# Fitting a nanobody to a hydrophobic surface on a phosphoglycerate mutase family protein

Covering a hydrophobic surface takes side chains that fit closely enough to displace water without burying unpaired polar groups. The site on this target, a phosphoglycerate mutase family protein from *Sporocytophaga myxococcoides*, posed that problem with phenylalanines and aliphatic residues lying among a few charges. All structures and binding effects described here were inferred by computation, not observed.

Target sequence: MYIVRHGETDYNACHILQGSGVDLGLNEKGLLQSQNFYEFYKSIPFTKIYTSILKRSIQSVDLFIKWGISHEAYIELNEISYGIYDGVKSSIEPEGLYKKLTQKWNEGNMDAKLPDGESPIDVRDRIRPFLQHLIHDVTDEYILICIHGRVMRILLATLIELDLIDMNLFNHSNMGLYVVKYRSPFFCFEKFNDLTHLQVHPFDS

Starting nanobody sequence: QVQLVETGGGLVQPGGSLRLSCTASGFDFSLFLMTWYRQAPGKQRELVAVINNDGSSSNYTDSVRGRFTISRDNTKNMVYLQMNSLKPEDTAVYYCNVPGSKSWGQGTQVTVSS

Modelled complex:
Amino acid sequence: MYIVRHGETDYNACHILQGSGVDLGLNEKGLLQSQNFYEFYKSIPFTKIYTSILKRSIQSVDLFIKWGISHEAYIELNEISYGIYDGVKSSIEPEGLYKKLTQKWNEGNMDAKLPDGESPIDVRDRIRPFLQHLIHDVTDEYILICIHGRVMRILLATLIELDLIDMNLFNHSNMGLYVVKYRSPFFCFEKFNDLTHLQVHPFDS
Amino acid sequence: QVQLVETGGGLVQPGGSLRLSCTASGFDFSLFLMTWYRQAPGKQRELVAVINNDGSSSNYTDSVRGRFTISRDNTKNMVYLQMNSLKPEDTAVYYCNVPGSKSWGQGTQVTVSS
């Protein structure tokens, strides 16, 4: 499984909370990141693509989709919802609210969420059917999954049966790549937030 | 059966260094991620560091970043934790593991005493 976080958006560049309530597309840097990813991995014989339904997810792998690779978009793969704070600048969101939320998660309170938002447990519970489908029903050898930062952490922790408190083990970057295979009795990681494909075309600001 | 044996703990002064070792058996070591955890008295186990299968990528919890270095030797089935600039808050029992395993070693005690 090739699992990648979507390319950069203007909200990433401006540190704005970008959960499931935001459907912003890639900025110019994000489009370049997605092109660099395609050029580096276009020789991998992908036969299936999974994305969220959010624009930034689909756009990040659009070059693969345009080559006719089967694509399925899942709402279950959407980013965590920050509820009424989706689209709020981090400098405008009270400095305490997001920090207090992430501190509660780091302390093991995985039910904590912003008003009308989701907790890590809520996200885990909605991605489990997708993961069961992937493990038991999908026979494709090379699959590409494009998702979001928080949901990637939760998905990877859930896949390898870590407690959600340890989800921050999995760093994420725009177009950062995890490559995961099952090798009995455990999952192995061939790539771990790999950015090599972005370094092939070093464009200064 | 997965077996994990941690060694190299001890008593050290603040600012000192220790190198922990973990011998792993019962699985194909070179295929998998390896982790170090620590558990201080009365606290929950906390992830410290992770290294991928070939040692090319690693990550750390913020409290140890820049001070601790995880490494591995796939020819010896060993994972290491080099701990530099030790602080009293690093005092804990240290454990290695492989993600997905429910088996734990006995751990190795690290005590940083001022």
């Amino acid at each position: 499984m090739y699992i990648v976080r979507h390319g950069e958006t203007d909200y990433n560049a401006c540190h704005i909370l970008q959960g499931s309530g935001v459907d912003l597309g890639l900025n110019e840097k994000g489009l370049l990141q997605s092109q660099n990813f395609y050029e580096f991995y276009k020789s991998i014989p992908f036969t299936k693509i999974y994305t969220s339904i959010l624009k930034r997810s689909i756009q990040s792998v659009d070059l693969f989709i345009k080559w006719g690779i089967s694509h399925e978009a899942y709402i279950e793969l959407n980013e965590i919802s920050y509820g009424i704070y989706d689209g709020v600048k981090s400098s405008i969101e009270p400095e305490g609210l997001y920090k207090k939320l992430t501190q509660k998660w780091n302390e093991g309170n995985m039910d904590a969420k912003l008003p009308d938002g989701e907790s890590p447990i809520d996200v885990r519970d909605r991605i489990r059917p997708f993961l069961q489908h992937l493990i038991h029903d999908v026979t494709d050898e090379y699959i590409l999954i494009c998702i979001h930062g928080r949901v990637m952490r939760i998905l990877l922790a859930t896949l390898i049966e870590l407690d959600l408190i340890d989800m921050n083990l999995f760093n994420h970057s725009n177009m950062g790549l995890y490559v995961v295979k099952y090798r009995s009795p455990f999952f192995c990681f061939e790539k771990f937030n790999d950015l090599t494909h972005l370094q092939v075309h070093p464009f200064d600001s | 059966q997965v077996q994990l044996v941690e060694t190299g703990g001890g008593l050290v002064q603040p600012g000192g260094s220790l190198r922990l070792s973990c011998t792993a058996s019962g699985f194909d070591f070179s295929l998998f991620l390896m982790t170090w955890y620590r558990q201080a008295p009365g606290k929950q186990r906390e992830l410290v560091a992770v290294i991928n299968n070939d040692g090319s990528s690693s990550n750390y919890t913020d409290s140890v970043r820049g001070r601790f270095t995880i490494s591995r030797d796939n020819t010896k089935n060993m994972v290491y934790l080099q701990m530099n600039s030790l602080k009293p808050e690093d005092t804990a029992v240290y454990y290695c593991n492989v993600p997905g395993s429910k088996s734990w070693g006995q751990g190795t005690q690290v005590t940083v005493s001022s």

Numbering runs sequentially along each chain, without an antibody scheme, and every residue numbered 160 or above belongs to the target. Initially, the binder's Val2, Phe27, Phe32, Val98 and Ser101 gathered around target Phe186. Binder Leu33 lay against Phe189 and Phe192, Leu47 and Val50 met Leu169, and Tyr37 hydrogen-bonded to Asp166.

## F32Y

The CDR1 mutation F32Y left predicted binding about the same. Binder Phe32 had rested against target Arg183, Phe186, Phe187 and Cys188. Tyrosine kept the last three contacts and hydrogen-bonded to the Arg183 backbone, perhaps only repaying the cost of taking its hydroxyl out of water. The starting design was retained.

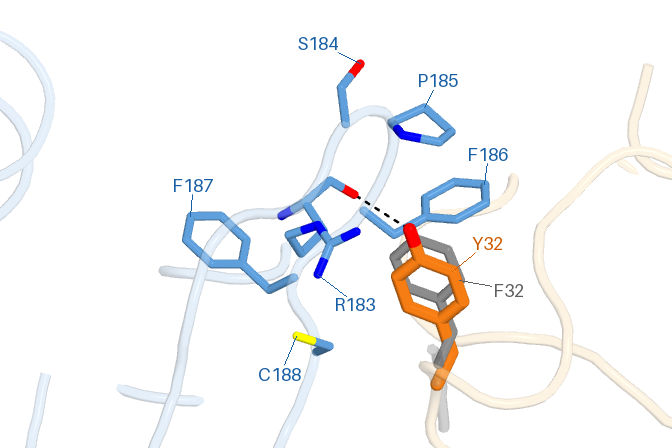
F32Y, with the old side chain in gray, the new one in orange and target residues Arg183 through Cys188 in blue. Only one of the repeated predictions is pictured each time, with dashes for its possible hydrogen bonds; the description keeps to bonds found in a majority of the models.

## V50W

In CDR2, V50W was predicted to strengthen binding. Valine had touched only target Leu169, whereas tryptophan also reached Phe192, suggesting that its broad ring covered more nonpolar surface. Elsewhere, binder Gly100 gained a backbone hydrogen bond with Ile160, while Leu33 lost its Phe189 contact and Asn59 lost hydrogen bonds to Asn171 and the Leu169 backbone. This variant became the best design so far.

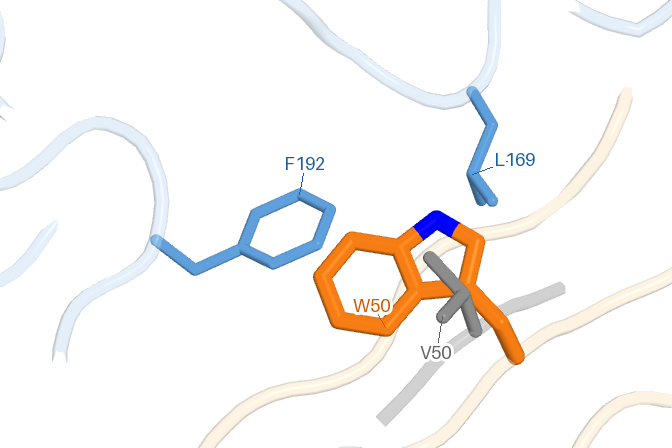
V50W beside target Leu169 and Phe192.

## F27I

Adding F27I to the Trp50 design weakened the modelled interaction. Both side chains at this CDR1 position contacted target Phe186, but branched isoleucine may have matched that ring less well than phenylalanine did. The backbone bond between binder Gly100 and Ile160 also disappeared. Phe27 stayed.

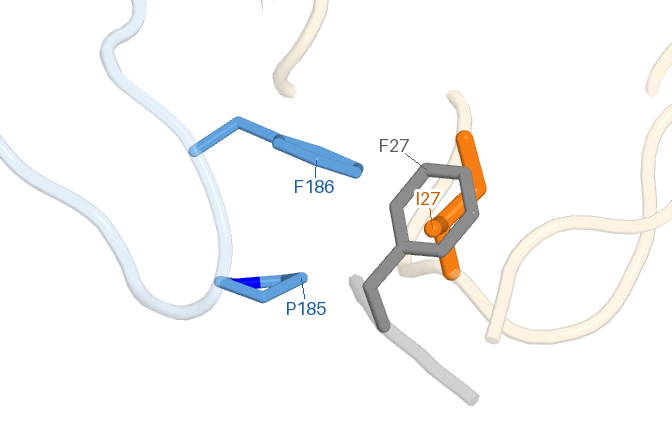
F27I near target Pro185 and Phe186.

## F32Y alongside Trp50

Repeated with Trp50 present, F32Y ranked about level with the best design so far. Tyrosine preserved the ring's contacts with target Phe186, Phe187 and Cys188 and now hydrogen-bonded to the backbones of both Arg183 and Ser184. The added polar contacts brought no evident advantage, and the mutation was set aside.

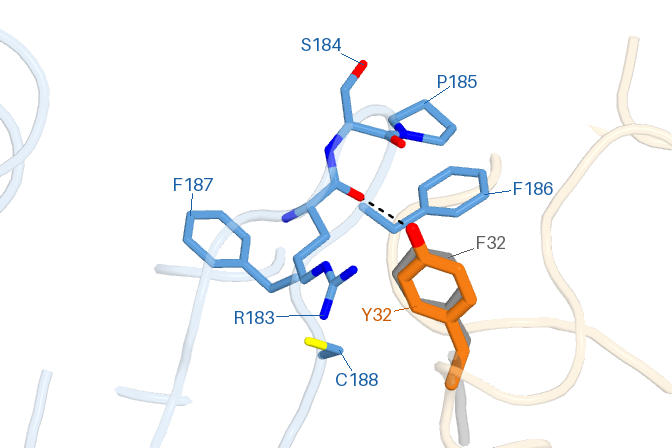
F32Y with target Arg183, Ser184 and the stretch from Pro185 to Cys188.

## G100L

The CDR3 mutation G100L was expected to reduce affinity sharply. Glycine had formed a backbone-to-backbone hydrogen bond with target Ile160, but the leucine variant could not be placed reliably on the target. The loop may have needed glycine's small size or unusual backbone angles, although no dependable contacts were available to show this. Gly100 remained.

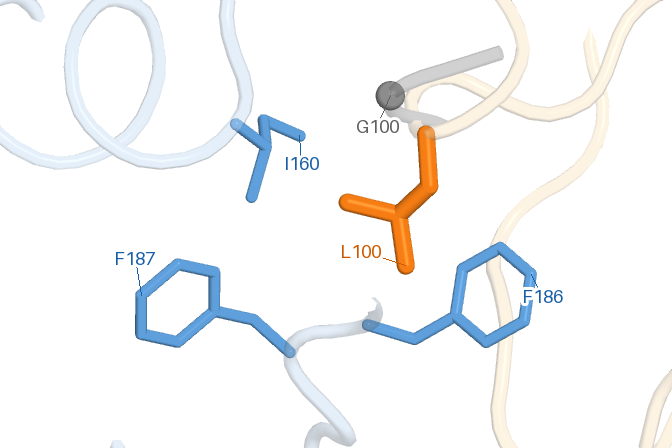
G100L near target Ile160, Phe186 and Phe187.

## P99L

Predicted binding was stronger with P99L, also in CDR3. Proline had contacted only target Ile160, while leucine extended to Leu162, Leu169, Phe170 and Phe189 as well. Filling this hydrophobic cluster apparently outweighed the loss of binder Gly100's backbone bond. Leu99 joined Trp50 in the best design so far.

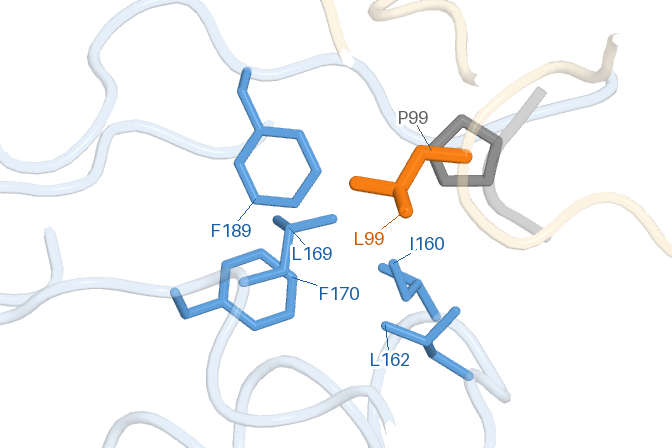
P99L among target Ile160, Leu162, Leu169, Phe170 and Phe189.

## S57Y

S57Y made no appreciable difference to the modelled interaction. The CDR2 serine had no persistent target contact, and tyrosine reached far enough to hydrogen-bond with target Asn171. Competition from water may have left that bond with little net value. The mutation was not carried forward.

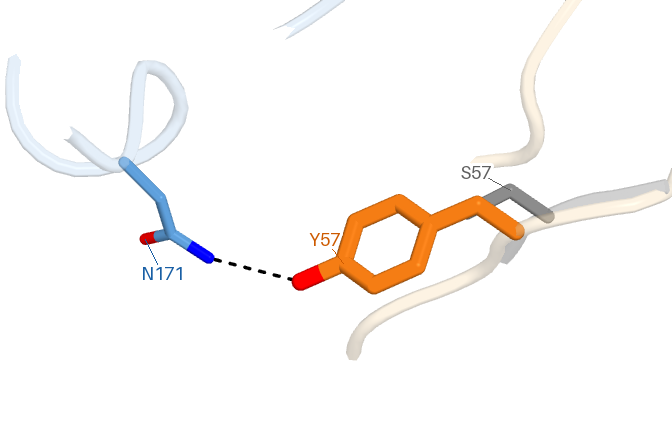
S57Y beside target Asn171.

## L33R

The CDR1 variant L33R ranked far worse than the best design so far. Leucine had lain against target Phe192, and with arginine no trustworthy arrangement of the complex emerged. Burying a charge against this nonpolar patch was a plausible, though unconfirmed, cause. Leu33 was kept.

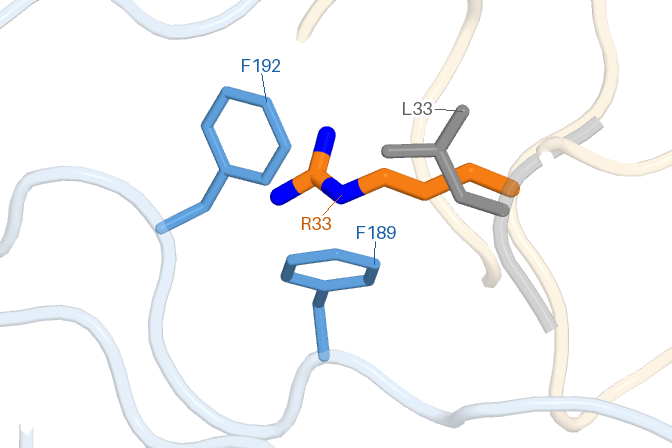
L33R near target Phe189 and Phe192.

## F27V

F27V was predicted to weaken binding. Valine still met target Phe186, but binder Lys102 lost a hydrogen bond to the Glu161 backbone, while Leu47 gained contact with Asp166. Together with F27I, this suggested that smaller, branched side chains could not replace the aromatic face of Phe27, which was retained.

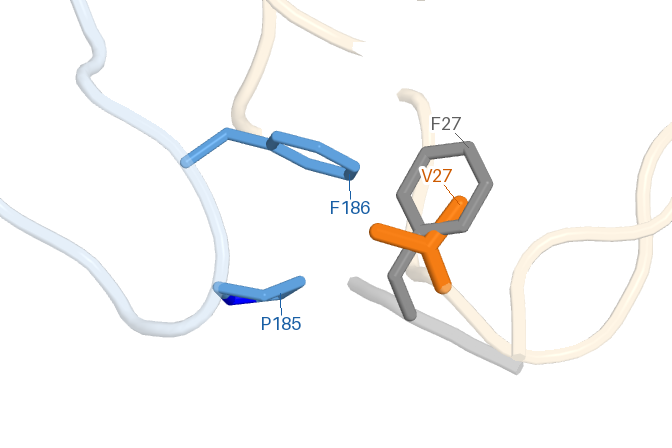
F27V beside target Pro185 and Phe186.

## L31A

With L31A in CDR1, the modelled interaction became much weaker. Alanine, like leucine, contacted target Arg183. Binder Asp28 even gained a salt bridge to that arginine, and Leu47 gained contact with Asp166, so the contacts did not explain the decline. Leucine may have covered more of the arginine or supported the loop, and it stayed.

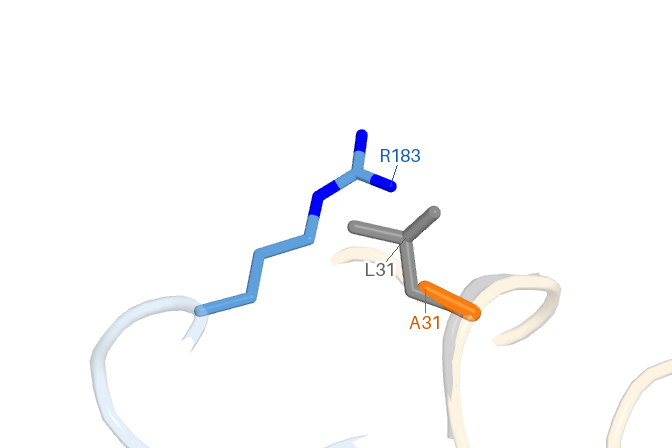
L31A next to target Arg183.

## N52I

The CDR2 mutation N52I was expected to enhance affinity. Asparagine had made no lasting contact, whereas isoleucine settled against target Phe192, probably giving the ring a more suitable nonpolar partner. Framework Leu47 also gained contact with Asp166. The best design so far now carried Trp50, Ile52 and Leu99.

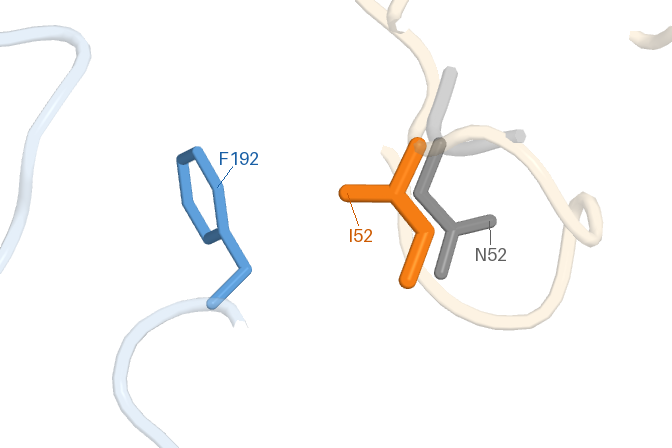
N52I beside target Phe192.

## V98I

Against that design, V98I in CDR3 ranked worse. Isoleucine maintained valine's contact with target Phe186, but binder Phe27 lost its own contact with that ring. The extra methylene group may have crowded its neighbour, showing how even a conservative mutation can disturb shared packing. Val98 was retained.

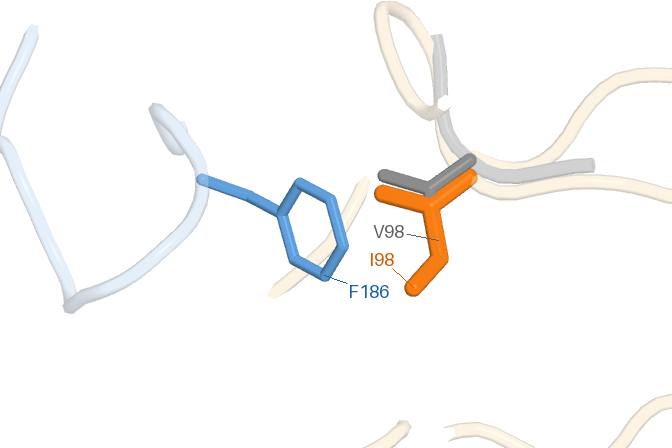
V98I next to target Phe186.

## F32I

Predicted binding was far weaker with F32I. Phenylalanine had spanned target Arg183, Phe186, Phe187 and Cys188, while isoleucine reached only Phe186. Since tyrosine had been tolerated, this position appeared to need an aromatic ring's breadth as well as its hydrophobicity. Phe32 remained.

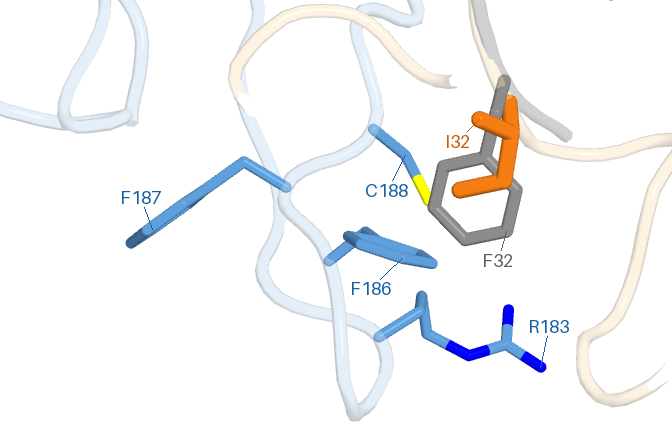
F32I with target Arg183, Phe186, Phe187 and Cys188.

## L99S

L99S greatly weakened the modelled interaction. In the best design so far, leucine nestled among target Ile160, Leu162, Leu169 and Phe170, whereas serine only grazed Ile160, Leu162, Phe186 and Phe187. Binder Trp50 regained a Phe192 contact that had lapsed, and Leu47 lost Asp166. The small, polar serine probably left the cluster underfilled, and it was discarded.

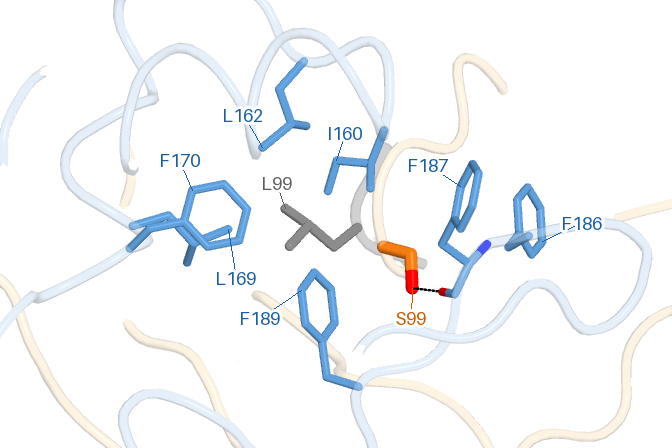
L99S among target Ile160, Leu162, Leu169, Phe170 and nearby phenylalanines.

## I52S

A large reduction in affinity was predicted for I52S. Isoleucine's contact with target Phe192 vanished, serine found no stable partner, and binder Leu47 lost contact with Asp166. Both polar residues examined here, asparagine and serine, fared worse than isoleucine, supporting a role for nonpolar packing. Ile52 stayed.

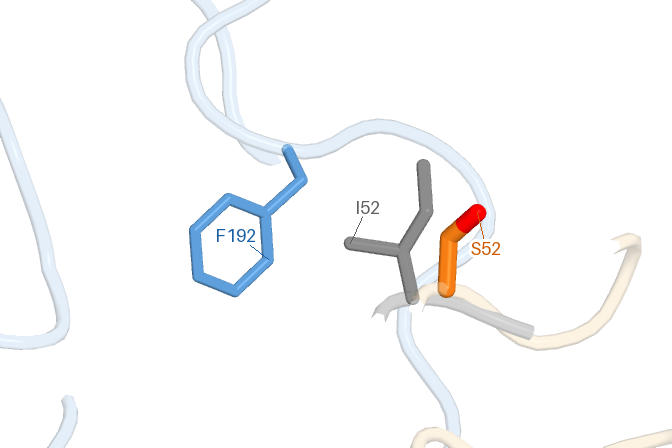
I52S near target Phe192.

## L33P

The L33P variant ranked far worse. Proline contacted target Phe189 in place of leucine's partner, Phe192, which binder Trp50 picked up. Proline restricts the backbone and lacks an amide hydrogen, so it may also have distorted the end of CDR1. Leu33 was retained.

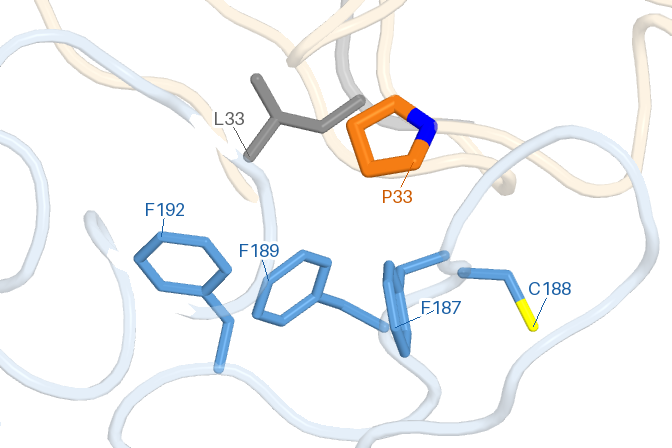
L33P with target Phe187, Cys188, Phe189 and Phe192.

## V50W, N52I and P99L together

The best design overall combined V50W, N52I and P99L. It ranked far better than the starting nanobody, although its interface was predicted with only moderate confidence.

Final sequence: QVQLVETGGGLVQPGGSLRLSCTASGFDFSLFLMTWYRQAPGKQRELVAWIINDGSSSNYTDSVRGRFTISRDNTKNMVYLQMNSLKPEDTAVYYCNVLGSKSWGQGTQVTVSS

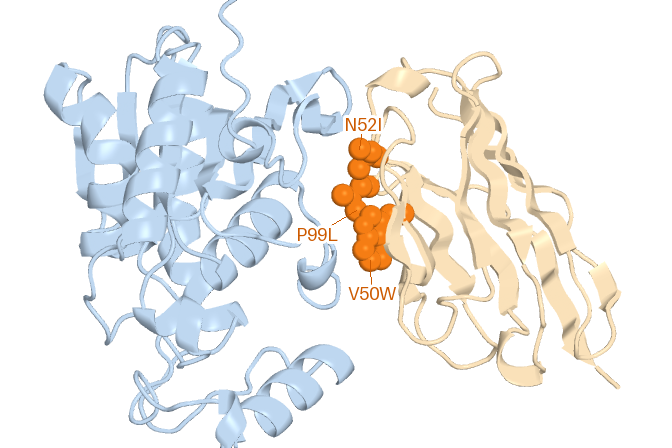
The final complex, with the target in pale blue, the binder in pale orange and the side chains changed by V50W, N52I and P99L as orange spheres.

The predictions favored hydrophobic side chains sized to each part of the site. On the binder, these were leucine at 99 for the target's Ile160, Leu162, Leu169 and Phe170 cluster, tryptophan at 50 over Leu169, and isoleucine at 52 with leucine at 33 against Phe192. Around target Phe186, they favored aromatic rings at binder positions 27 and 32 and a compact valine at 98, with Leu31 kept beside Arg183 and Gly100 preserved in CDR3.

Extra hydrogen bonds from tyrosine at 32 or 57 offered no clear predicted gain. The changes to avoid were shrinking the side chains at 27, 31 or 32, placing small polar residues at 52 or 99, adding bulk at 98 or 100, and introducing arginine or proline at 33.